Designing a nanobody against a PemK/MazF family toxin

Our target is a type II toxin-antitoxin system PemK/MazF family toxin from Flavobacteriales: MAFNRGDIIEIVFELPYNESSKPHPVIIISNDDVYEQDGLYICVMITHMKSKDQYTFEITDEMLVKQGDGEFSQARCHLITNVSDEDIITNGNRNSMKLNFIERLVTHIETVALR

Our starting nanobody, numbered sequentially along the chain, is: QVQLVESGGGSVQAGGSLRLSCAASGQTLDIFLMGWFRQAPGKEREGVAALFPEDGDTYYADSVKGRFTVSLDNAKNTVYLQMNSLKPEDTALYYCAAVLMGFIGRGTRVEFQYWGQGTQVTVSA

Backbone model:
Amino acid sequence: MAFNRGDIIEIVFELPYNESSKPHPVIIISNDDVYEQDGLYICVMITHMKSKDQYTFEITDEMLVKQGDGEFSQARCHLITNVSDEDIITNGNRNSMKLNFIERLVTHIETVALR
Amino acid sequence: QVQLVESGGGSVQAGGSLRLSCAASGQTLDIFLMGWFRQAPGKEREGVAALFPEDGDTYYADSVKGRFTVSLDNAKNTVYLQMNSLKPEDTALYYCAAVLMGFIGRGTRVEFQYWGQGTQVTVSA
Repeated sequence: MAFNRGDIIEIVFELPYNESSKPHPVIIISNDDVYEQDGLYICVMITHMKSKDQYTFEITDEMLVKQGDGEFSQARCHLITNVSDEDIITNGNRNSMKLNFIERLVTHIETVALR
Repeated sequence: QVQLVESGGGSVQAGGSLRLSCAASGQTLDIFLMGWFRQAPGKEREGVAALFPEDGDTYYADSVKGRFTVSLDNAKNTVYLQMNSLKPEDTALYYCAAVLMGFIGRGTRVEFQYWGQGTQVTVSA
């Protein structure tokens, strides 16, 4: 299953506690060429966290393609990871961020973490 | 960078209780997965409990389920481990640990980045 820039997906990671695993939302910020080259997505962590700092990009329901319910509070613009198909929960429900807001998110990442 | 300092360790009789504290400085805890680990002499370090500050989810080793509770005080930037019904096999050096959420999902197993120096818990028969 292919995913696109701006898609909000859930990834699984293994905890060192009785082989427990936890789903967690991330947003894809990489383009198609990254996936075509190496089979990876570059993603930014999404949290329910309410406190704000310079790394916060607030997520509101108007930014989302599907109707949101306030589940996502912010993207953490310094918490960037790569994700392969094996890490993605196959039947997880997903949303997407509208294109103009993806561009704002990427600009914020650049501003607070990359220059 | 986050610095973690554990406290609350000590000696107690079997069946007793202790509450460990992990005070964090330098960063708010809600960008981390928080964990408690322990290591008894001559044994490998093992995970005891974990807490996700962002949504409050908790996880426990089978050996401590129902006896230990991990919790968070956001105002004090502190994670607690309430240990009840203590047994001699709970004797260990207990560590608080943290990992940034962005480091999770890099392959197979979560690896914690930041560690406290530990606090000793000794449970007498």

Every structure and binding outcome here comes from computation, and nothing has been measured.

We begin with Y59W + V110I, and predicted binding goes down. In the parent, our best design so far, CDR2's Tyr59 rests against the target's Leu15, Ser20 and Lys22, while CDR3's Val110 touches Phe13 and shares a backbone hydrogen bond with Glu14. Both replacements are bulkier, but the mutant cannot be placed reliably, so crowding is only a guess.

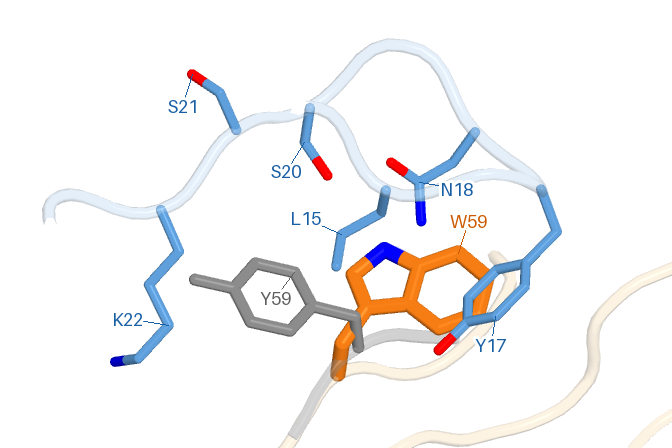
Y59W near the target's Leu15, Ser20 and Lys22, with the old side chain gray, the new one orange and target residues blue. Dashes in these pictures mark polar contacts in a single prediction; the discussion ignores those that don't recur across predictions.

For Y59M + G102E, the computed call is unfavorable. A flexible chain replaces the Tyr59 ring, and CDR3 gains a charge where Gly102 grazes the target's Met45, Leu79 and Thr81. That largely nonpolar patch may suit glutamate poorly, though again there is no trustworthy pose to inspect.

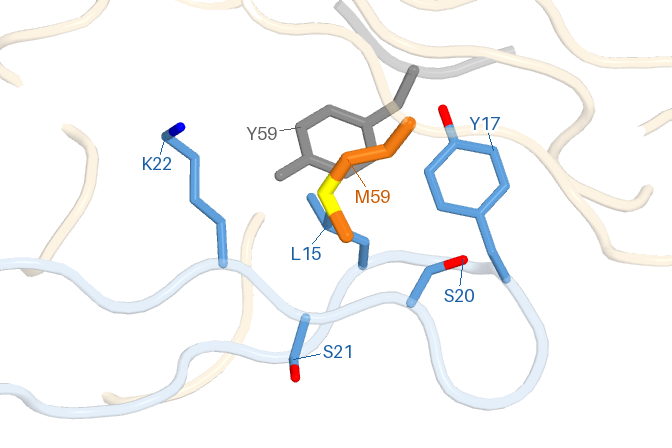
Y59M beside the target's Leu15, Ser20 and Lys22.

With R106A, the nanobody is predicted to bind about as tightly as the parent, which stays. Arg106 in CDR3 only brushes the target's Thr81, whereas alanine settles against Ile11 and Asp87, and neighboring Gly107 gains a backbone hydrogen bond to the target's Val12. These contacts bring no clear advantage.

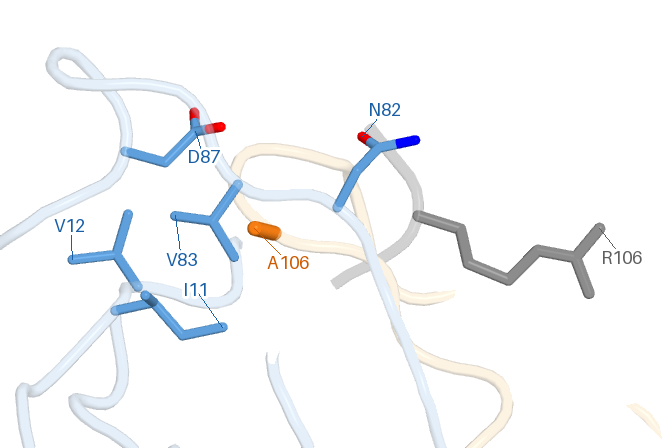
R106A near the target's Ile11 and Asp87, with the old binder laid onto the new pose.

Next comes D55T + D57P, and predicted binding drops. Both CDR2 aspartates form salt bridges with the target's Lys22. The mutant has no dependable pose, plausibly because those charges are gone, although proline could also distort the loop.

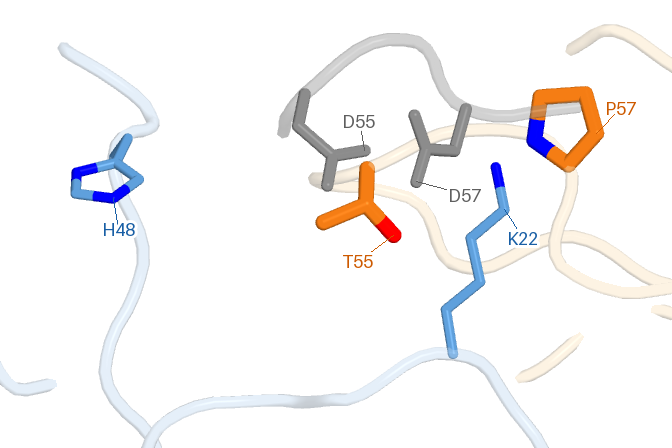
D55T + D57P with the target's Lys22 and His48.

On L29F + R106T, the modelled verdict is favorable, and this becomes the parent. Leu29 in CDR1 has no steady partner, but phenylalanine reaches the target's Ser51, Asp53 and Arg76. Thr106 meets Ile11 and hydrogen-bonds to Asp87. The pose shifts, and the nanobody's Asp30 trades a hydrogen bond to Ser51 for a salt bridge with Arg76. Either mutation could be responsible.

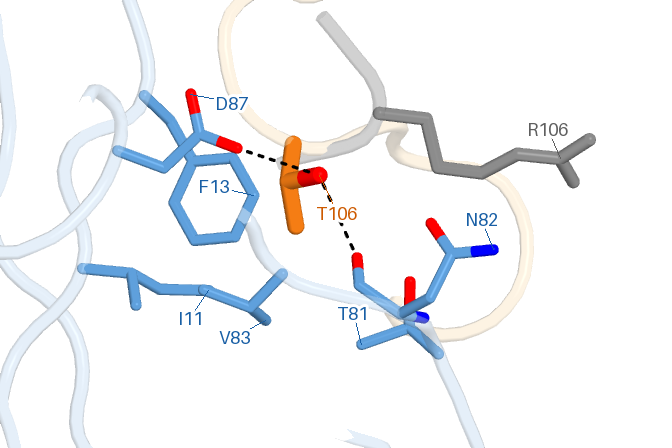
R106T near the target's Ile11, Thr81 and Asp87.

Now take T106A, which is predicted to bind more tightly, so we carry it forward. Alanine keeps the contacts with the target's Ile11 and Asp87 but gives up the hydrogen bond. Perhaps the hydroxyl never repays the cost of shedding its water. Remember that alanine here was neutral against the starting design, so the comparison and the surrounding sequence matter.

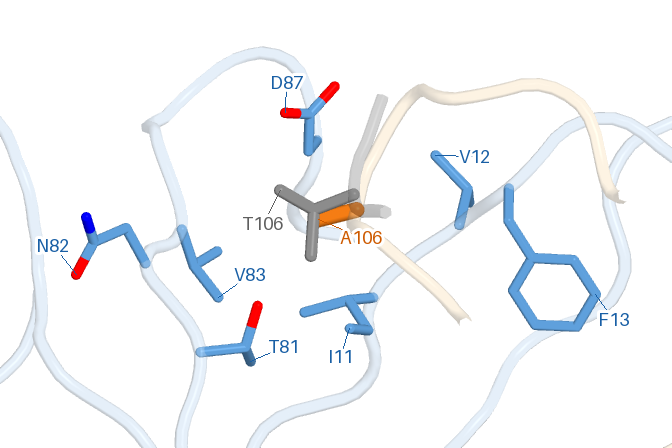
T106A beside the target's Ile11 and Asp87.

With A50G + R109K, predicted binding stays put, and so does the parent. Glycine loses the contact that CDR2's Ala50 makes with the target's Tyr17. In CDR3, lysine still lies against Glu14 and Pro16 but lacks the hydrogen bonds from Arg109 to the Leu15 and Pro16 backbone. Neither interaction looks essential.

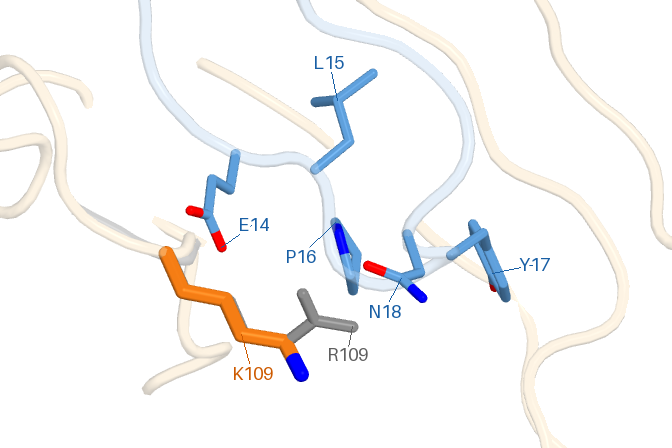
R109K alongside the target's Glu14, Leu15 and Pro16.

For M101F, the computed call is unfavorable. Met101 in CDR3 fits against the target's Met45, Thr47 and Leu79, and the ring exchanges Met45 for His24. Meanwhile the nanobody's Phe32 loses His24, and its Glu54 loses a hydrogen bond to Thr47. A rigid ring seems to disturb neighbors that a flexible methionine accommodates.

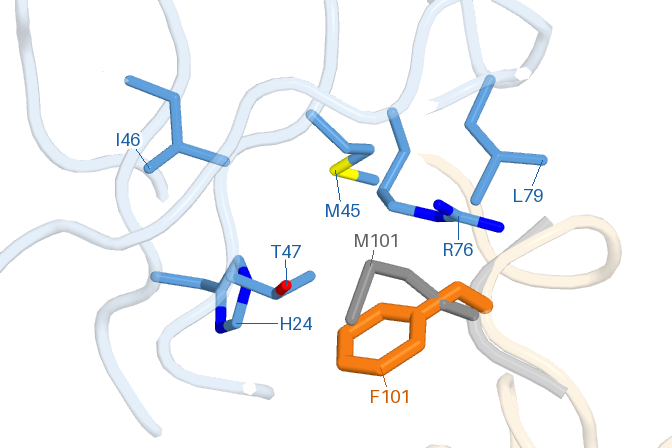
M101F among the target's His24, Met45, Thr47 and Leu79.

Turning to F32L + D57K, we get a prediction of looser binding. Phe32 in CDR1 spans the target's Phe13 and His24, while leucine reaches only Phe13. Lysine at 57 replaces the salt bridge to the target's Lys22 with a glancing encounter between like charges. Either loss could explain the result.

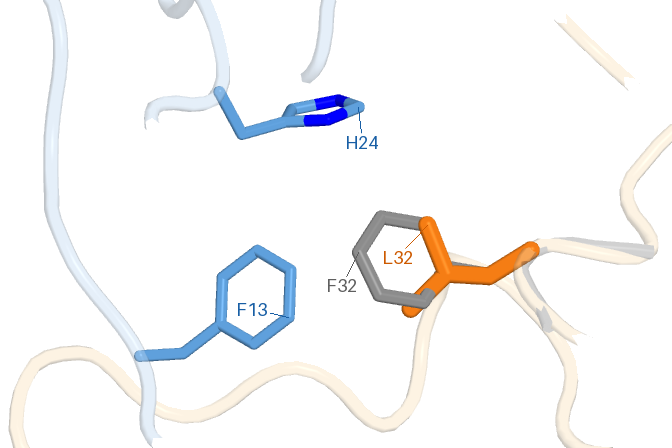
F32L with the target's Phe13 and His24.

Then comes G107A, and predicted binding goes down. The backbone hydrogen bond from Gly107 to the target's Val12 disappears, and alanine finds no lasting contact. This stretch of CDR3 may need a backbone shape that glycine adopts more easily.

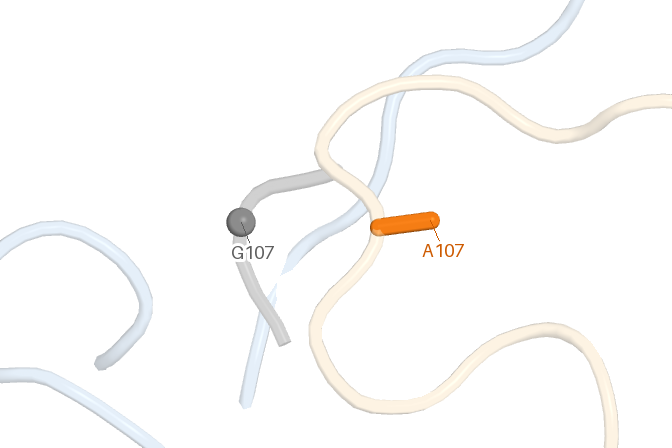
G107A, with the old binder laid onto the new pose and no target residue close enough to draw.

On F32Y + V110N, the modelled verdict is unfavorable. Tyr32 keeps the target's Phe13 and His24, and Asn110 still touches Pro16 and hydrogen-bonds to the Glu14 backbone. But the backbone pairing of Val110 with Glu14 is gone, as are those of the nanobody's Gly107 with Val12 and Thr108 with Glu14. Asparagine favors extended structure less than valine does and may loosen the loop, though we cannot exclude tyrosine as the cause.

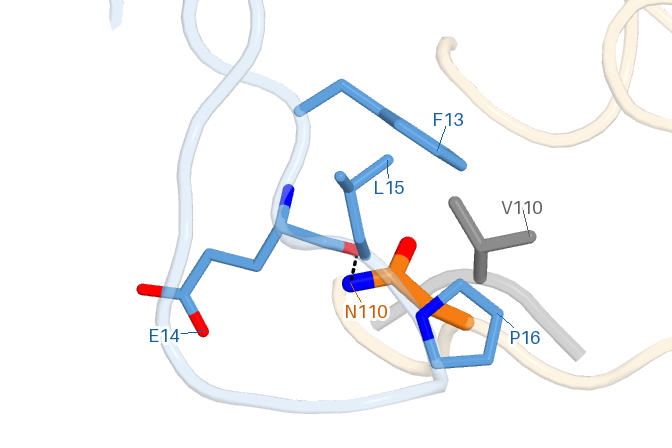
V110N beside the target's Phe13, Glu14 and Pro16.

With M101W + V110P, the nanobody is predicted to bind more loosely. Tryptophan swaps the target's Thr47 for His24, and the nanobody's Phe32 loses both Phe13 and His24, echoing the disturbance from phenylalanine at 101. Proline still touches the target's Pro16, but it has no amide hydrogen, and the backbone pairing with Glu14 is lost. Both changes may contribute.

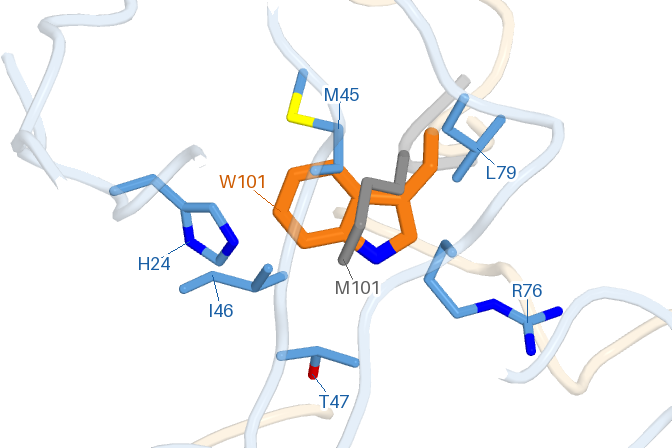
M101W among the target's His24, Met45, Thr47 and Leu79.

For A50L + T108N, predicted binding holds level, and we keep the parent. Leucine extends beyond the target's Tyr17 to Leu15 and Pro16, with no evident payoff. In CDR3, Asn108 preserves threonine's backbone hydrogen bond to Glu14, suggesting that the main chain does the work there.

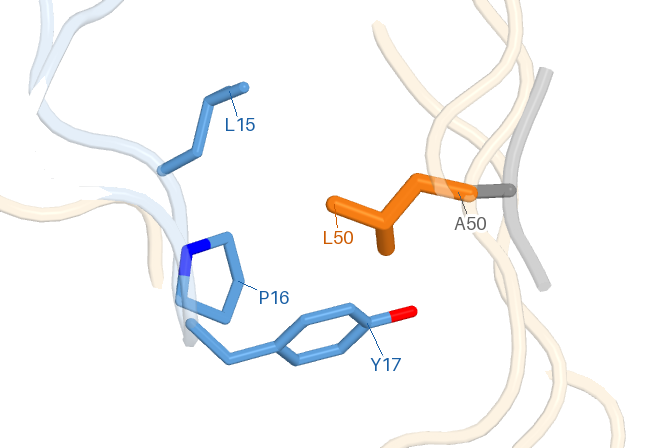
A50L against the target's Leu15, Pro16 and Tyr17.

On E54D + G105R, the computed call is favorable, and we have a new parent. In CDR2, the shorter aspartate gives up glutamate's hydrogen bond to the target's Thr47, keeps the one to the His48 backbone, and adds bonds to the His48 side chain and the Met49 backbone. Arg105 in CDR3 skims Phe13, as glycine did, and also Thr81. The contacts point toward aspartate, but this round cannot separate the mutations.

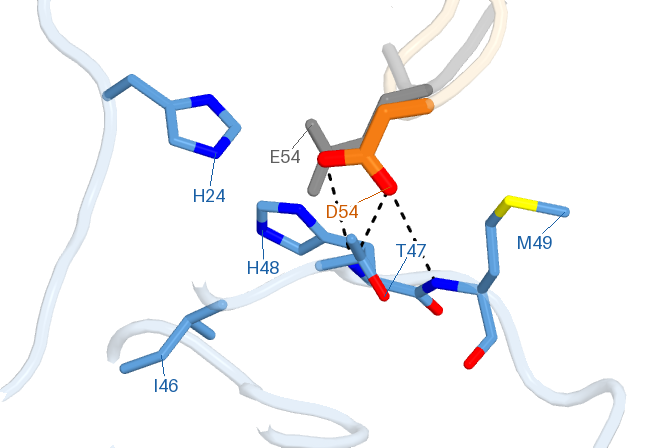
E54D near the target's Thr47, His48 and Met49.

A50Y is predicted to bind much like the parent, so we leave it behind. Tyrosine contacts the target's Pro16 and hydrogen-bonds to its backbone. In exchange, it loses Tyr17, and framework residues Trp36 and Ala49 lose their backbone hydrogen bonds to that residue. The gains and losses may simply cancel.

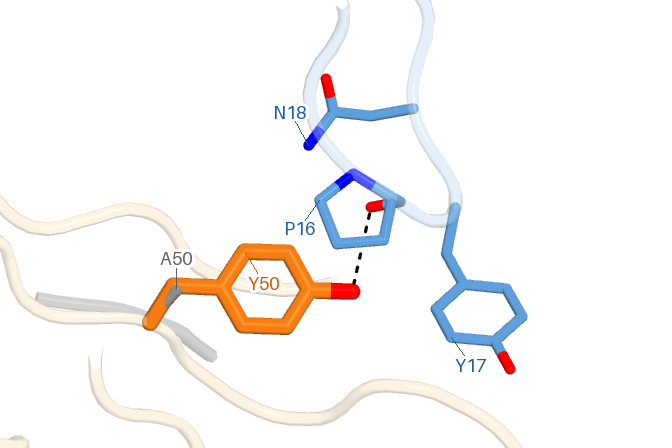
A50Y beside the target's Pro16 and Tyr17.

With R109P + F112I, predicted binding rises sharply, and we keep both CDR3 mutations. Proline retains arginine's contact with the target's Glu14, while isoleucine keeps phenylalanine's contact with Pro16 but lets go of Tyr17. Elsewhere, the nanobody's Phe32 gains Leu15 and Lys22, while its Phe52 loses Phe13 and its Tyr59 loses Leu15. These exchanges hardly explain so large a gain. Proline may stiffen the loop in a useful shape, or isoleucine may fit better.

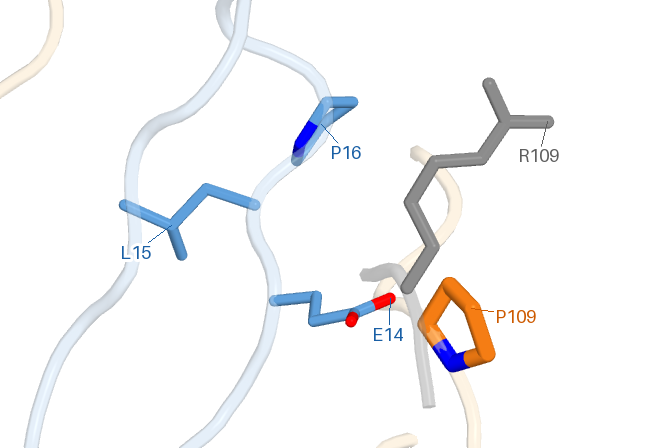
R109P alongside the target's Glu14, Leu15 and Pro16.

That gives our best design, which carries L29F + E54D + G105R + R106A + R109P + F112I. It has a confidently modelled interface and is predicted to bind far better than the start: QVQLVESGGGSVQAGGSLRLSCAASGQTFDIFLMGWFRQAPGKEREGVAALFPDDGDTYYADSVKGRFTVSLDNAKNTVYLQMNSLKPEDTALYYCAAVLMGFIRAGTPVEIQYWGQGTQVTVSA

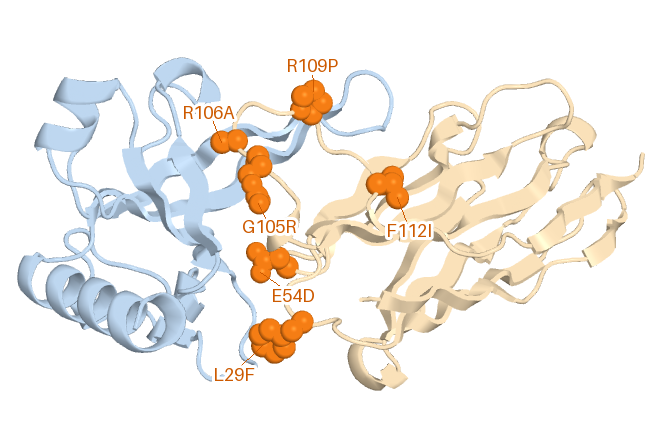
The whole final complex, with the target pale blue, the binder pale orange and side chains that differ from the start as orange spheres.

So what does this target want? Along its stretch from Phe13 to Tyr17, the predictions favor nonpolar contact and backbone pairing. The nanobody supplies these through Phe32, Phe37, Phe52, Ile104, Pro109 and Ile112, with Val110 bonded to the target's Glu14 and the framework backbone bonded to Tyr17. They favor acidic partners for the target's basic residues, namely Asp55 and Asp57 for Lys22, and Asp30, with Phe29 beside it, for Arg76. They also favor a short hydrogen-bonding Asp54 at the target's His48, a flexible Met101 near His24 and Thr47, and small residues at 106 and 107, near Val83 and Asp87. Nanobody position 50 tolerates a range of sizes without predicted benefit.

The predictions argue most directly against a ring at nanobody position 101 and against replacing Gly107 with even an alanine. More tentatively, since these changes came in pairs, they discourage removing the acids that face the target's Lys22, adding a charge at 102, or replacing the nanobody's Phe32, Tyr59 or Val110.